Side-chain replacements in a minibinder against a TfoX N-terminal domain-containing protein

The target is a bacterial TfoX N-terminal domain-containing protein: MATREATIEFILDQLAGLPVRARQMFGEYALYCDEKVVALVCDDRLYVKMTKAGKEYVGENYREGRAYAGAKPSMSIGGDLIEDREWFSGLIALTADALPAPKVKKRRIKKVQT

The starting design is a 92-residue minibinder: HLSEKEIEEKQKRMMELAEMILLGEYSGRSEEELFEEFKRILNELEEPFKRNLKLIKKFAMAVFLRLDDLVVGEATEKIIEILNEMYKELSQ

The two are predicted to dock like this:
Amino acid sequence: MATREATIEFILDQLAGLPVRARQMFGEYALYCDEKVVALVCDDRLYVKMTKAGKEYVGENYREGRAYAGAKPSMSIGGDLIEDREWFSGLIALTADALPAPKVKKRRIKKVQT
Amino acid sequence: HLSEKEIEEKQKRMMELAEMILLGEYSGRSEEELFEEFKRILNELEEPFKRNLKLIKKFAMAVFLRLDDLVVGEATEKIIEILNEMYKELSQ
């Protein structure tokens, strides 16, 4: 279906101490930390990108999920875990740290005049 | 009506075009020509996407994640906006 604005607002509030933002697209949201996509929020559910460090951090709470049929496996993070602000912020921060820095390649930059 | 296989082939071609645009791999064509082919194929998929909004959401999200995995570039924003405009139109 879709993700309610209240859901993404709650998630962002739980992460208020981190450099996060959300991007709305296709009725869902991408969650960024340090300008890296760390998670998707689809159908009001949070799917954090899989990293070795993140999977170890989640430990016995690990649940594999997919944001949509055919997606790569991710970590499905339940509302009870999101409500633990310190733990949730820890997961998001270490996920961003484990992901590669955004790649920069020669690309079209919006032209100045003409 | 397009078959499931034809739909998949068109989606695969659109993904290839998105990658070519983002990476600057034009193979002797202009960026504009690649965007026009992308949009043309998207329009060909409008009917199946209208019948199944989950299909366009799945496809558009797959495109977003693929481009995010490649590089940071302004072309991603334009490609995603094109897809988002179709989604918004169909979801009304």
């Amino acid at each position: 279906m879709a993700t309610r604005e209240a859901t993404i607002e709650f998630i962002l509030d739980q992460l208020a101490g981190l450099p996060v933002r959300a991007r709305q697209m296709f009725g869902e949201y991408a969650l960024y930390c340090d300008e890296k996509v760390v998670a998707l929020v689809c159908d009001d559910r949070l799917y954090v990108k899989m990293t070795k460090a993140g999977k170890e951090y989640v430990g016995e709470n690990y649940r594999e999920g997919r944001a949509y049929a055919g997606a790569k496996p991710s970590m499905s993070i339940g509302g009870d875990l999101i409500e633990d602000r310190e733990w949730f912020s820890g997961l998001i921060a270490l996920t961003a740290d484990a992901l590669p820095a955004p790649k920069v390649k020669k690309r079209r930059i919006k032209k100045v005049q003409t | 009506h397009l078959s499931e296989k034809e739909i998949e082939e068109k989606q695969k071609r659109m993904m290839e075009l998105a990658e070519m645009i983002l990476l600057g791999e034009y193979s002797g064509r202009s960026e504009e020509e690649l965007f026009e082919e992308f949009k043309r194929i998207l329009n060909e998929l409008e009917e199946p996407f209208k019948r199944n909004l989950k299909l366009i959401k799945k496809f558009a999200m797959a495109v977003f994640l693929r481009l995010d995995d490649l590089v940071v570039g302004e072309a991603t924003e334009k490609i995603i906006e094109i897809l988002n405009e179709m989604y918004k139109e169909l979801s009304q």

The site centres on a hydrophobic patch of the target's strands (Met25, Ala30, Val37 and Leu40), flanked by its loop residues Phe26 and Tyr68. Binder helix 3 covers the patch with Met61, Phe64 and Leu65, while its Ala60 joins Ile80, Leu83, Asn84 and Tyr87 of helix 4 around target Phe26. Binder Lys57, Asp68 and Glu77 form salt bridges with target Glu28, Lys49 and Arg23, respectively.

Nothing here rests on binding measurements; structures and effects alike are predicted. Each variant is made from, and compared with, the parent sequence, meaning the best design so far. Residues belong to the binder unless marked as the target's.

Lys58Asn + Val72Phe comes out about level in the prediction, and the parent sequence stays. On helix 3, Asn58 still touches target Tyr68 but no longer Ala69, and Ala62 also meets that tyrosine. In the following loop, Phe72 trades packing against target Pro102 for backbone hydrogen bonds with target Lys103 and Lys105. The gains and losses may cancel.

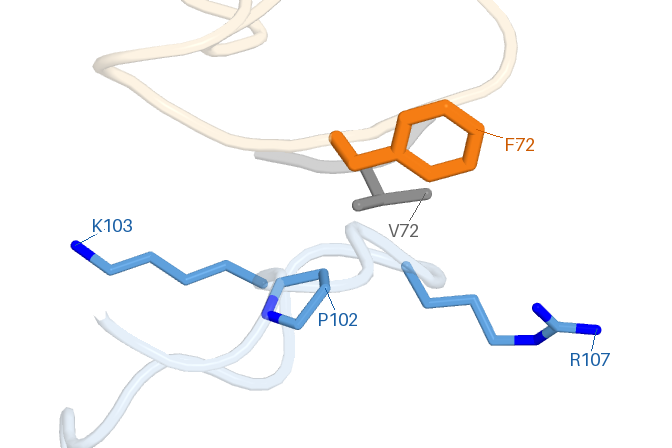
Val72Phe, with the old side chain in gray, the new one in orange, and target Pro102, Lys103 and Arg107 in blue. These views use one predicted model apiece and draw its polar contacts as dashes; the discussion ignores those that don't recur across predictions.

For Glu74Asp + Leu83Val, the predicted effect is strongly negative, and the binder cannot be placed reliably. Both positions are on helix 4, where Glu74 has no lasting target contact and Leu83 rests against target Phe26. Valine is shorter and less suited to a helix, making it the likelier cause, though the pair is not separated.

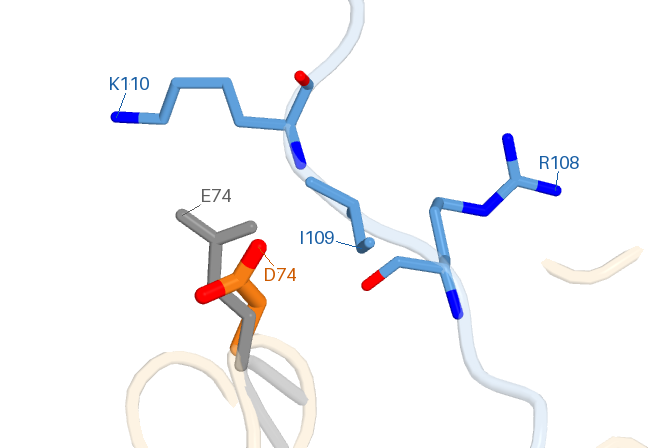
Glu74Asp, overlaid on the pose of the parent sequence, with target Arg108, Ile109 and Lys110.

Val71Leu + Leu83Tyr comes out behind in the prediction. Loop residue 71 still lies against target Lys103, and residue 83 against target Phe26. Met61 exchanges target Glu28 for Phe26, and Asp69 gains a salt bridge with target Lys72. These contacts do not explain the setback.

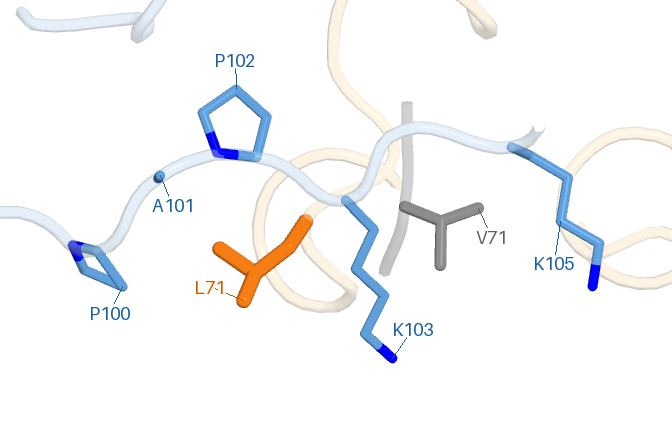
Val71Leu beside target Pro102, Lys103 and Lys105.

Leu65Pro + Leu70His falls far behind in the prediction, yielding no dependable model of the complex. In the parent sequence, Leu65 covers target Leu40 and Tyr68, whereas Leu70 only grazes target Lys103. Proline cannot donate a backbone hydrogen bond, so it probably distorts helix 3 where it crosses the patch.

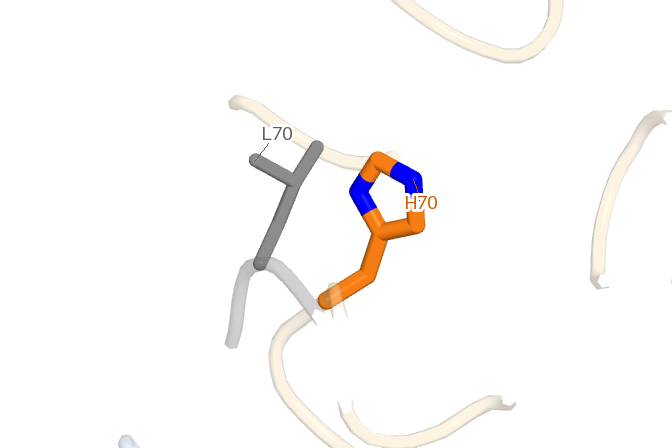
Leu70His, with no target residue near enough to be drawn.

The predicted effect of Ala60Val + Val72Met is strongly negative, and the binding mode becomes uncertain. Beforehand, Ala60 sits against target Phe26 and Val72 against target Pro102. A branched side chain at 60 may crowd the aromatic ring, although the loop replacement could also contribute.

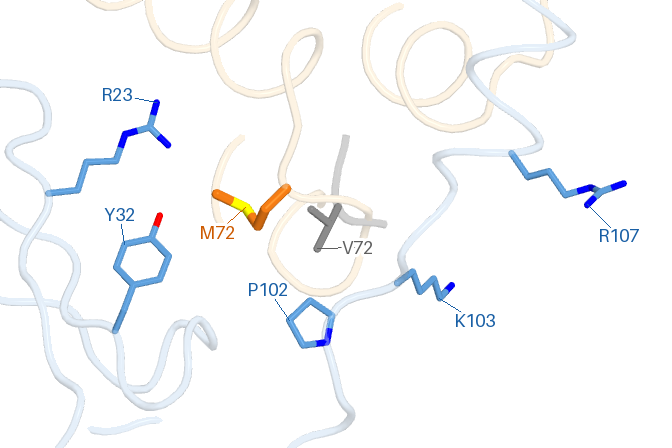
Val72Met with target Arg23, Tyr32, Pro102 and Lys103.

With Glu31Asp + Phe64His, the design comes out far behind in the prediction and has no trustworthy placement. Glu31, on helix 2, makes no persistent target contact, but Phe64 spans target Met25, Ala30 and Val37. The smaller, polar histidine ring is presumably a poor match for side chains that offer it so little hydrogen bonding.

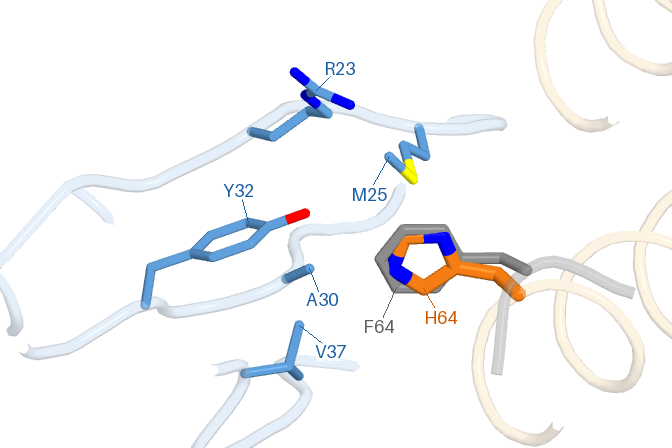
Phe64His with target Met25, Ala30 and Val37.

Ile80Asp + Tyr87Met has a large negative predicted effect, and its contacts cannot be assigned with confidence. Both original residues help enclose target Phe26. Putting a charge beside that nonpolar ring while removing an aromatic neighbour plausibly spoils the enclosure.

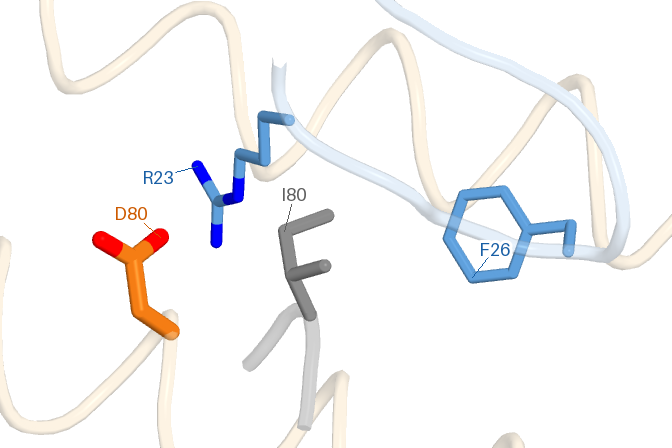
Ile80Asp, overlaid on the pose of the parent sequence, with target Arg23 and Phe26.

Ala60Leu + Ile80Met ends up far behind in the prediction. Both new side chains reach target Phe26, but Lys57 stops packing against target Phe26 and Glu28, and Met61 also loses that glutamate. Extra bulk may push this stretch of helix 3 away. That would fit the Ala60Val variant too, though neither tests position 60 alone.

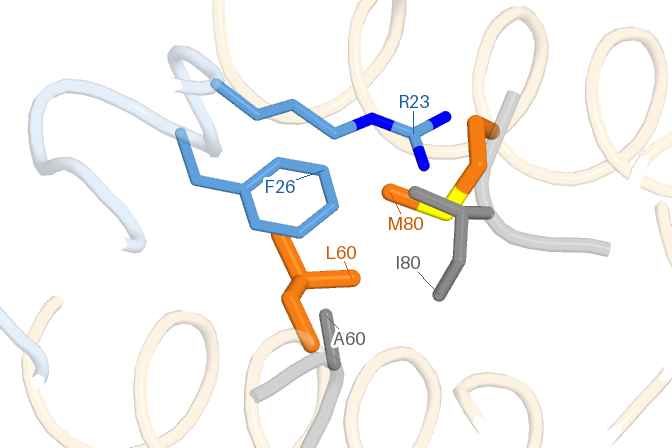
Ile80Met and Ala60Leu with target Arg23 and Phe26.

Lys58Ser + Leu65Met comes out ahead in the prediction and becomes the parent sequence. Ser58 keeps target Tyr68 while letting go of Ala69, and Met65 covers target Leu40 and Tyr68 as leucine did. Elsewhere, Met61 reaches target Phe26, Ala62 meets target Tyr68, and Val72 forms a backbone hydrogen bond with target Lys105. A smaller residue at 58 and a more flexible one at 65 may together let helix 3 settle more closely.

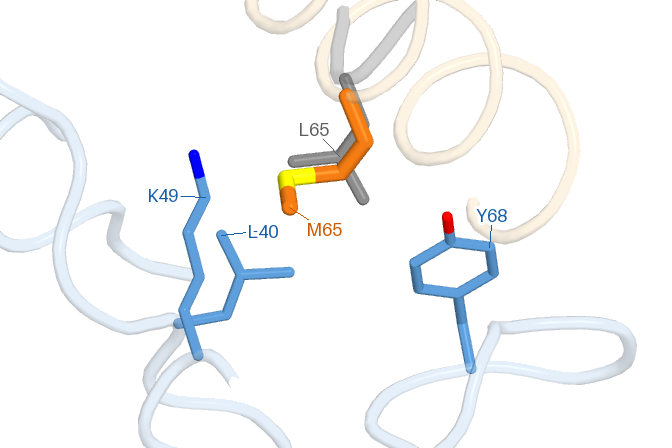
Leu65Met with target Leu40, Lys49 and Tyr68.

For Met61Phe + Glu77Asp, the predicted effect is positive, and both replacements are carried forward. Phe61 retains the methionine's partners, target Met25, Phe26, Glu28, Leu40 and Tyr68, and adds target Cys42, although Ala62 loses the tyrosine. On helix 4, Asp77 preserves the salt bridge with target Arg23. Better filling of the hydrophobic site by a broad ring is a likely explanation, but the shorter acid may help too.

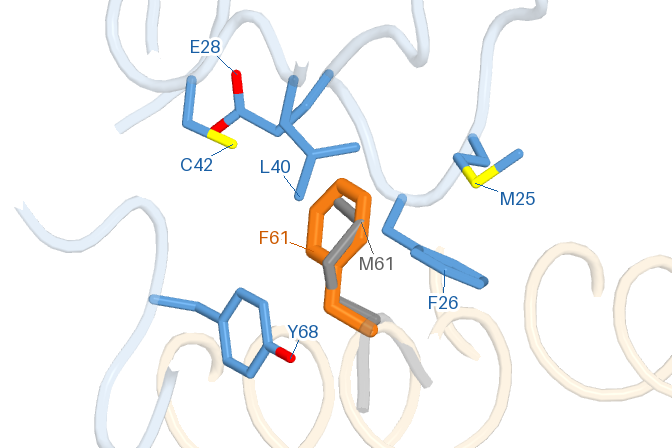
Met61Phe among target Met25, Phe26, Leu40, Cys42 and Tyr68.

Leu23Tyr + Phe64Val lands far behind in the prediction, and the binder shifts on the target. Val64 holds only target Met25, giving up Ala30 and Val37, and Asp68 also loses target Val37. On helix 1, Tyr23 lies against target Lys105, and its backbone hydrogen bond moves from that lysine to target Lys106. Leu22 and Val71 both lose contacts with target Lys105. Valine seems too small to cover the patch, though either replacement could drive the shift.

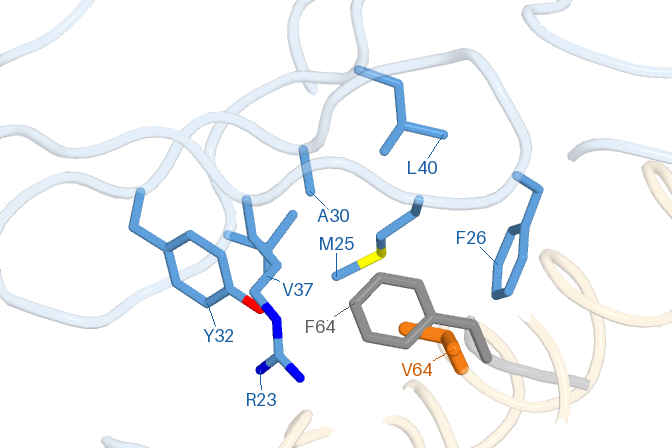
Phe64Val with target Met25, Ala30, Tyr32 and Val37.

Phe61Met + Asn84Asp leaves the prediction essentially unchanged and is not kept. Met61 lacks the ring's contacts with target Leu40 and Cys42. Asp84, like asparagine, touches target Phe26 and hydrogen-bonds to its backbone, and it also reaches target Met25, while Phe64 picks up target Arg23. These gains may offset the loss at 61.

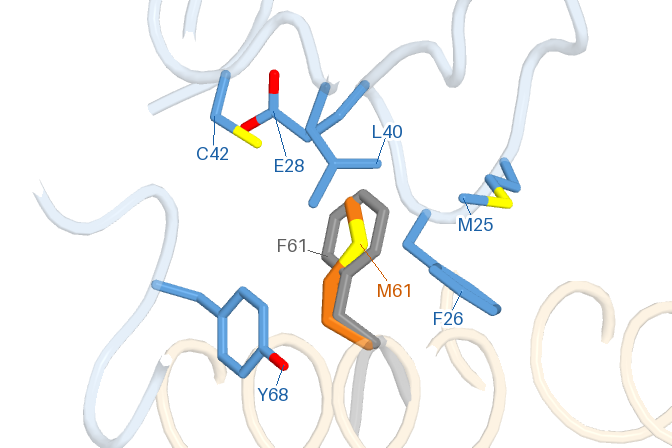
Phe61Met with target Met25, Leu40, Cys42 and Tyr68.

Leu22Ala + Asn84Asp has a positive predicted effect and becomes the parent sequence. On helix 1, the backbone hydrogen bond from residue 22 to target Lys105 fades to a faint contact. Asp84 keeps both the packing and the hydrogen bond at target Phe26, and Val72 stops packing against target Lys103. The contacts do not account for the gain. A carboxylate may accept the backbone hydrogen bond more strongly, but neither replacement is tested alone.

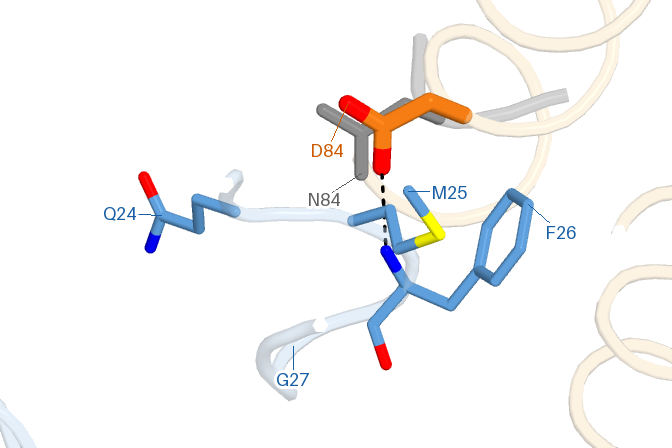
Asn84Asp beside target Gln24, Met25, Phe26 and Gly27.

In the prediction, Phe61Tyr + Asp68Ser comes out behind. Tyr61 adds a hydrogen bond to the backbone of target Met25 but loses target Cys42. Ser68 only brushes target Val37 and gives up the salt bridge with target Lys49, which pairs with Asp69 instead. The cost could lie in the weaker contact at 68, in fitting a hydroxyl into a largely nonpolar site, or in both.

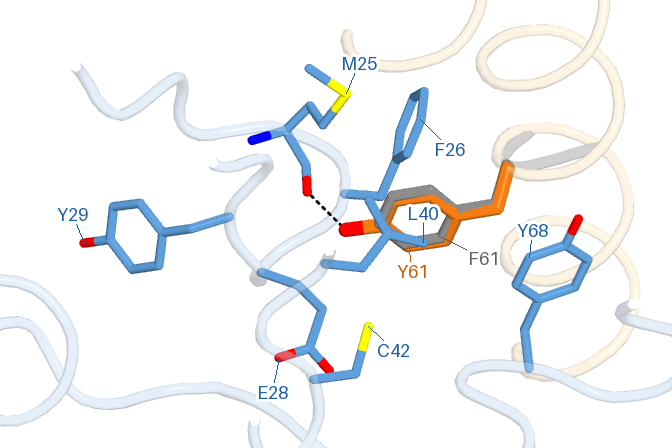
Phe61Tyr with target Met25, Glu28, Leu40 and Cys42.

Phe61Tyr + Phe64Ile gives a strongly negative predicted effect. Tyr61 again bonds to the backbone of target Met25 and loses target Cys42. Ile64 touches target Met25 and Phe26 but leaves Ala30 and Val37, and Met65 loses target Tyr68. Since the other Tyr61 variant suffers less, losing the ring at 64 probably matters, in keeping with the histidine and valine variants.

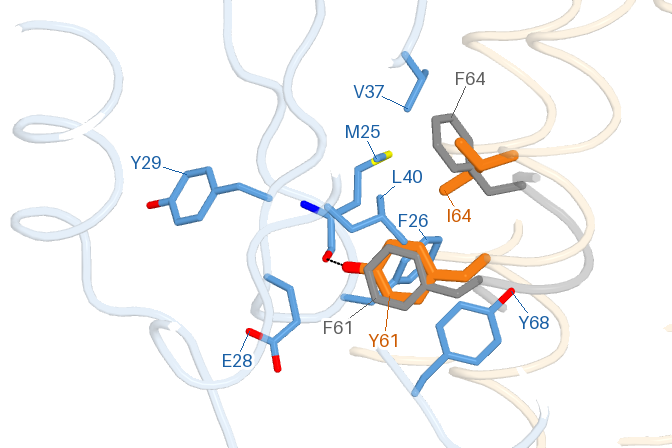
Phe61Tyr and Phe64Ile with target Met25, Phe26, Val37 and Leu40.

The predicted effect of Lys57Val + Ala75Met is roughly neutral, so the parent sequence stands. Val57 rests against target Phe26, giving up the lysine's salt bridge with target Glu28 and its hydrogen bond to the backbone of target Met1. Met75, on helix 4, just skims target Arg107, where alanine had no stable contact. The lysine's polar contacts may be worth little, or the new packing may compensate.

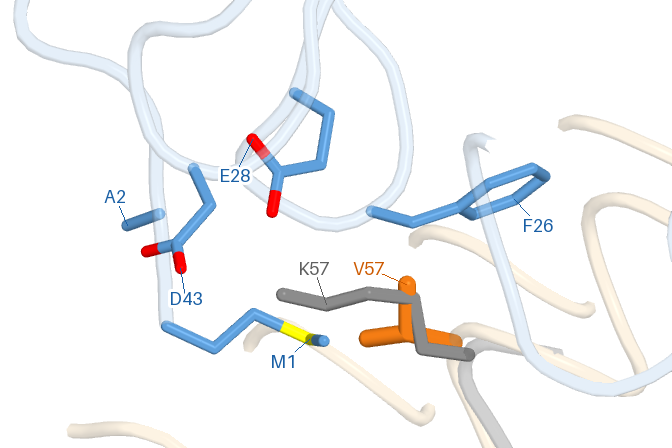
Lys57Val with target Met1, Phe26 and Glu28.

Phe61Asn + Leu70Ala comes out far behind in the prediction. Of the ring's partners, Asn61 keeps only target Tyr68, while residue 70 remains in marginal contact with target Lys103. Phe64 reaches target Leu40 and Ala62 meets target Tyr68, without rescuing the design. A small polar side chain at 61 most likely leaves the hydrophobic centre underfilled.

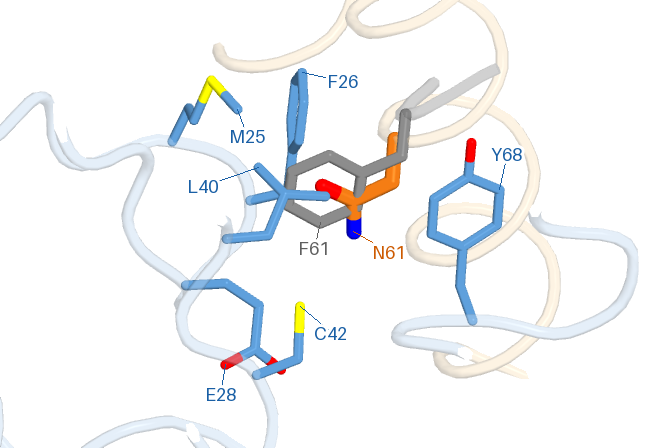
Phe61Asn with target Met25, Phe26, Leu40 and Tyr68.

The best design overall carries Leu22Ala + Lys58Ser + Met61Phe + Leu65Met + Glu77Asp + Asn84Asp. It comes out far ahead of the start in the prediction, with a confidently modelled interface.

Its sequence is: HLSEKEIEEKQKRMMELAEMIALGEYSGRSEEELFEEFKRILNELEEPFKRNLKLIKSFAFAVFMRLDDLVVGEATDKIIEILDEMYKELSQ

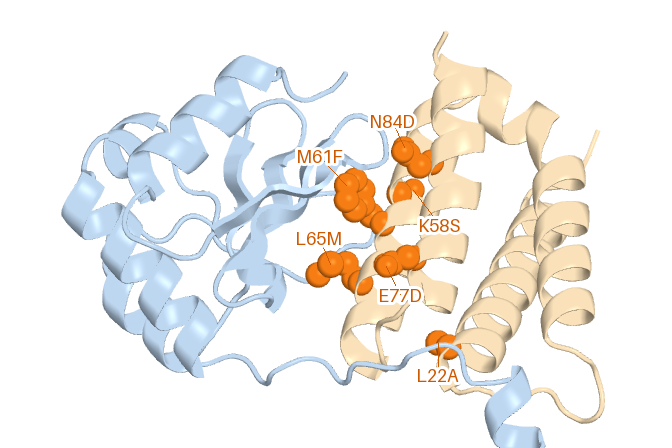
The whole final complex, with the target in pale blue, the binder in pale orange and the side chains that differ from the start as orange spheres.

Against this target, the predictions favor a helix that lays large hydrophobic side chains across the strands: phenylalanine at 61 reaching target Met25, Leu40 and Cys42, and phenylalanine at 64 covering target Met25, Ala30 and Val37. Beside target Tyr68, they favor flexible Met65 paired with small Ser58. Around target Phe26, they favor a small Ala60, packing from Ile80, Leu83 and Tyr87, and a hydrogen-bond acceptor at 84, where aspartate does well in combination with Ala22. At the edges, the best model has acids at 68 and 77 facing target Lys49 and Arg23, and the backbone of Val72 paired with target Lys103 and Lys105. The salt bridge from Lys57 appears replaceable.

Because the replacements come in pairs, blame for a loss is an inference. With that limit, the predictions disfavor small or polar side chains at 61, loss of the phenyl ring at 64, added bulk at 60, proline within helix 3, and a charge at 80 or a shortened side chain at 83 next to target Phe26.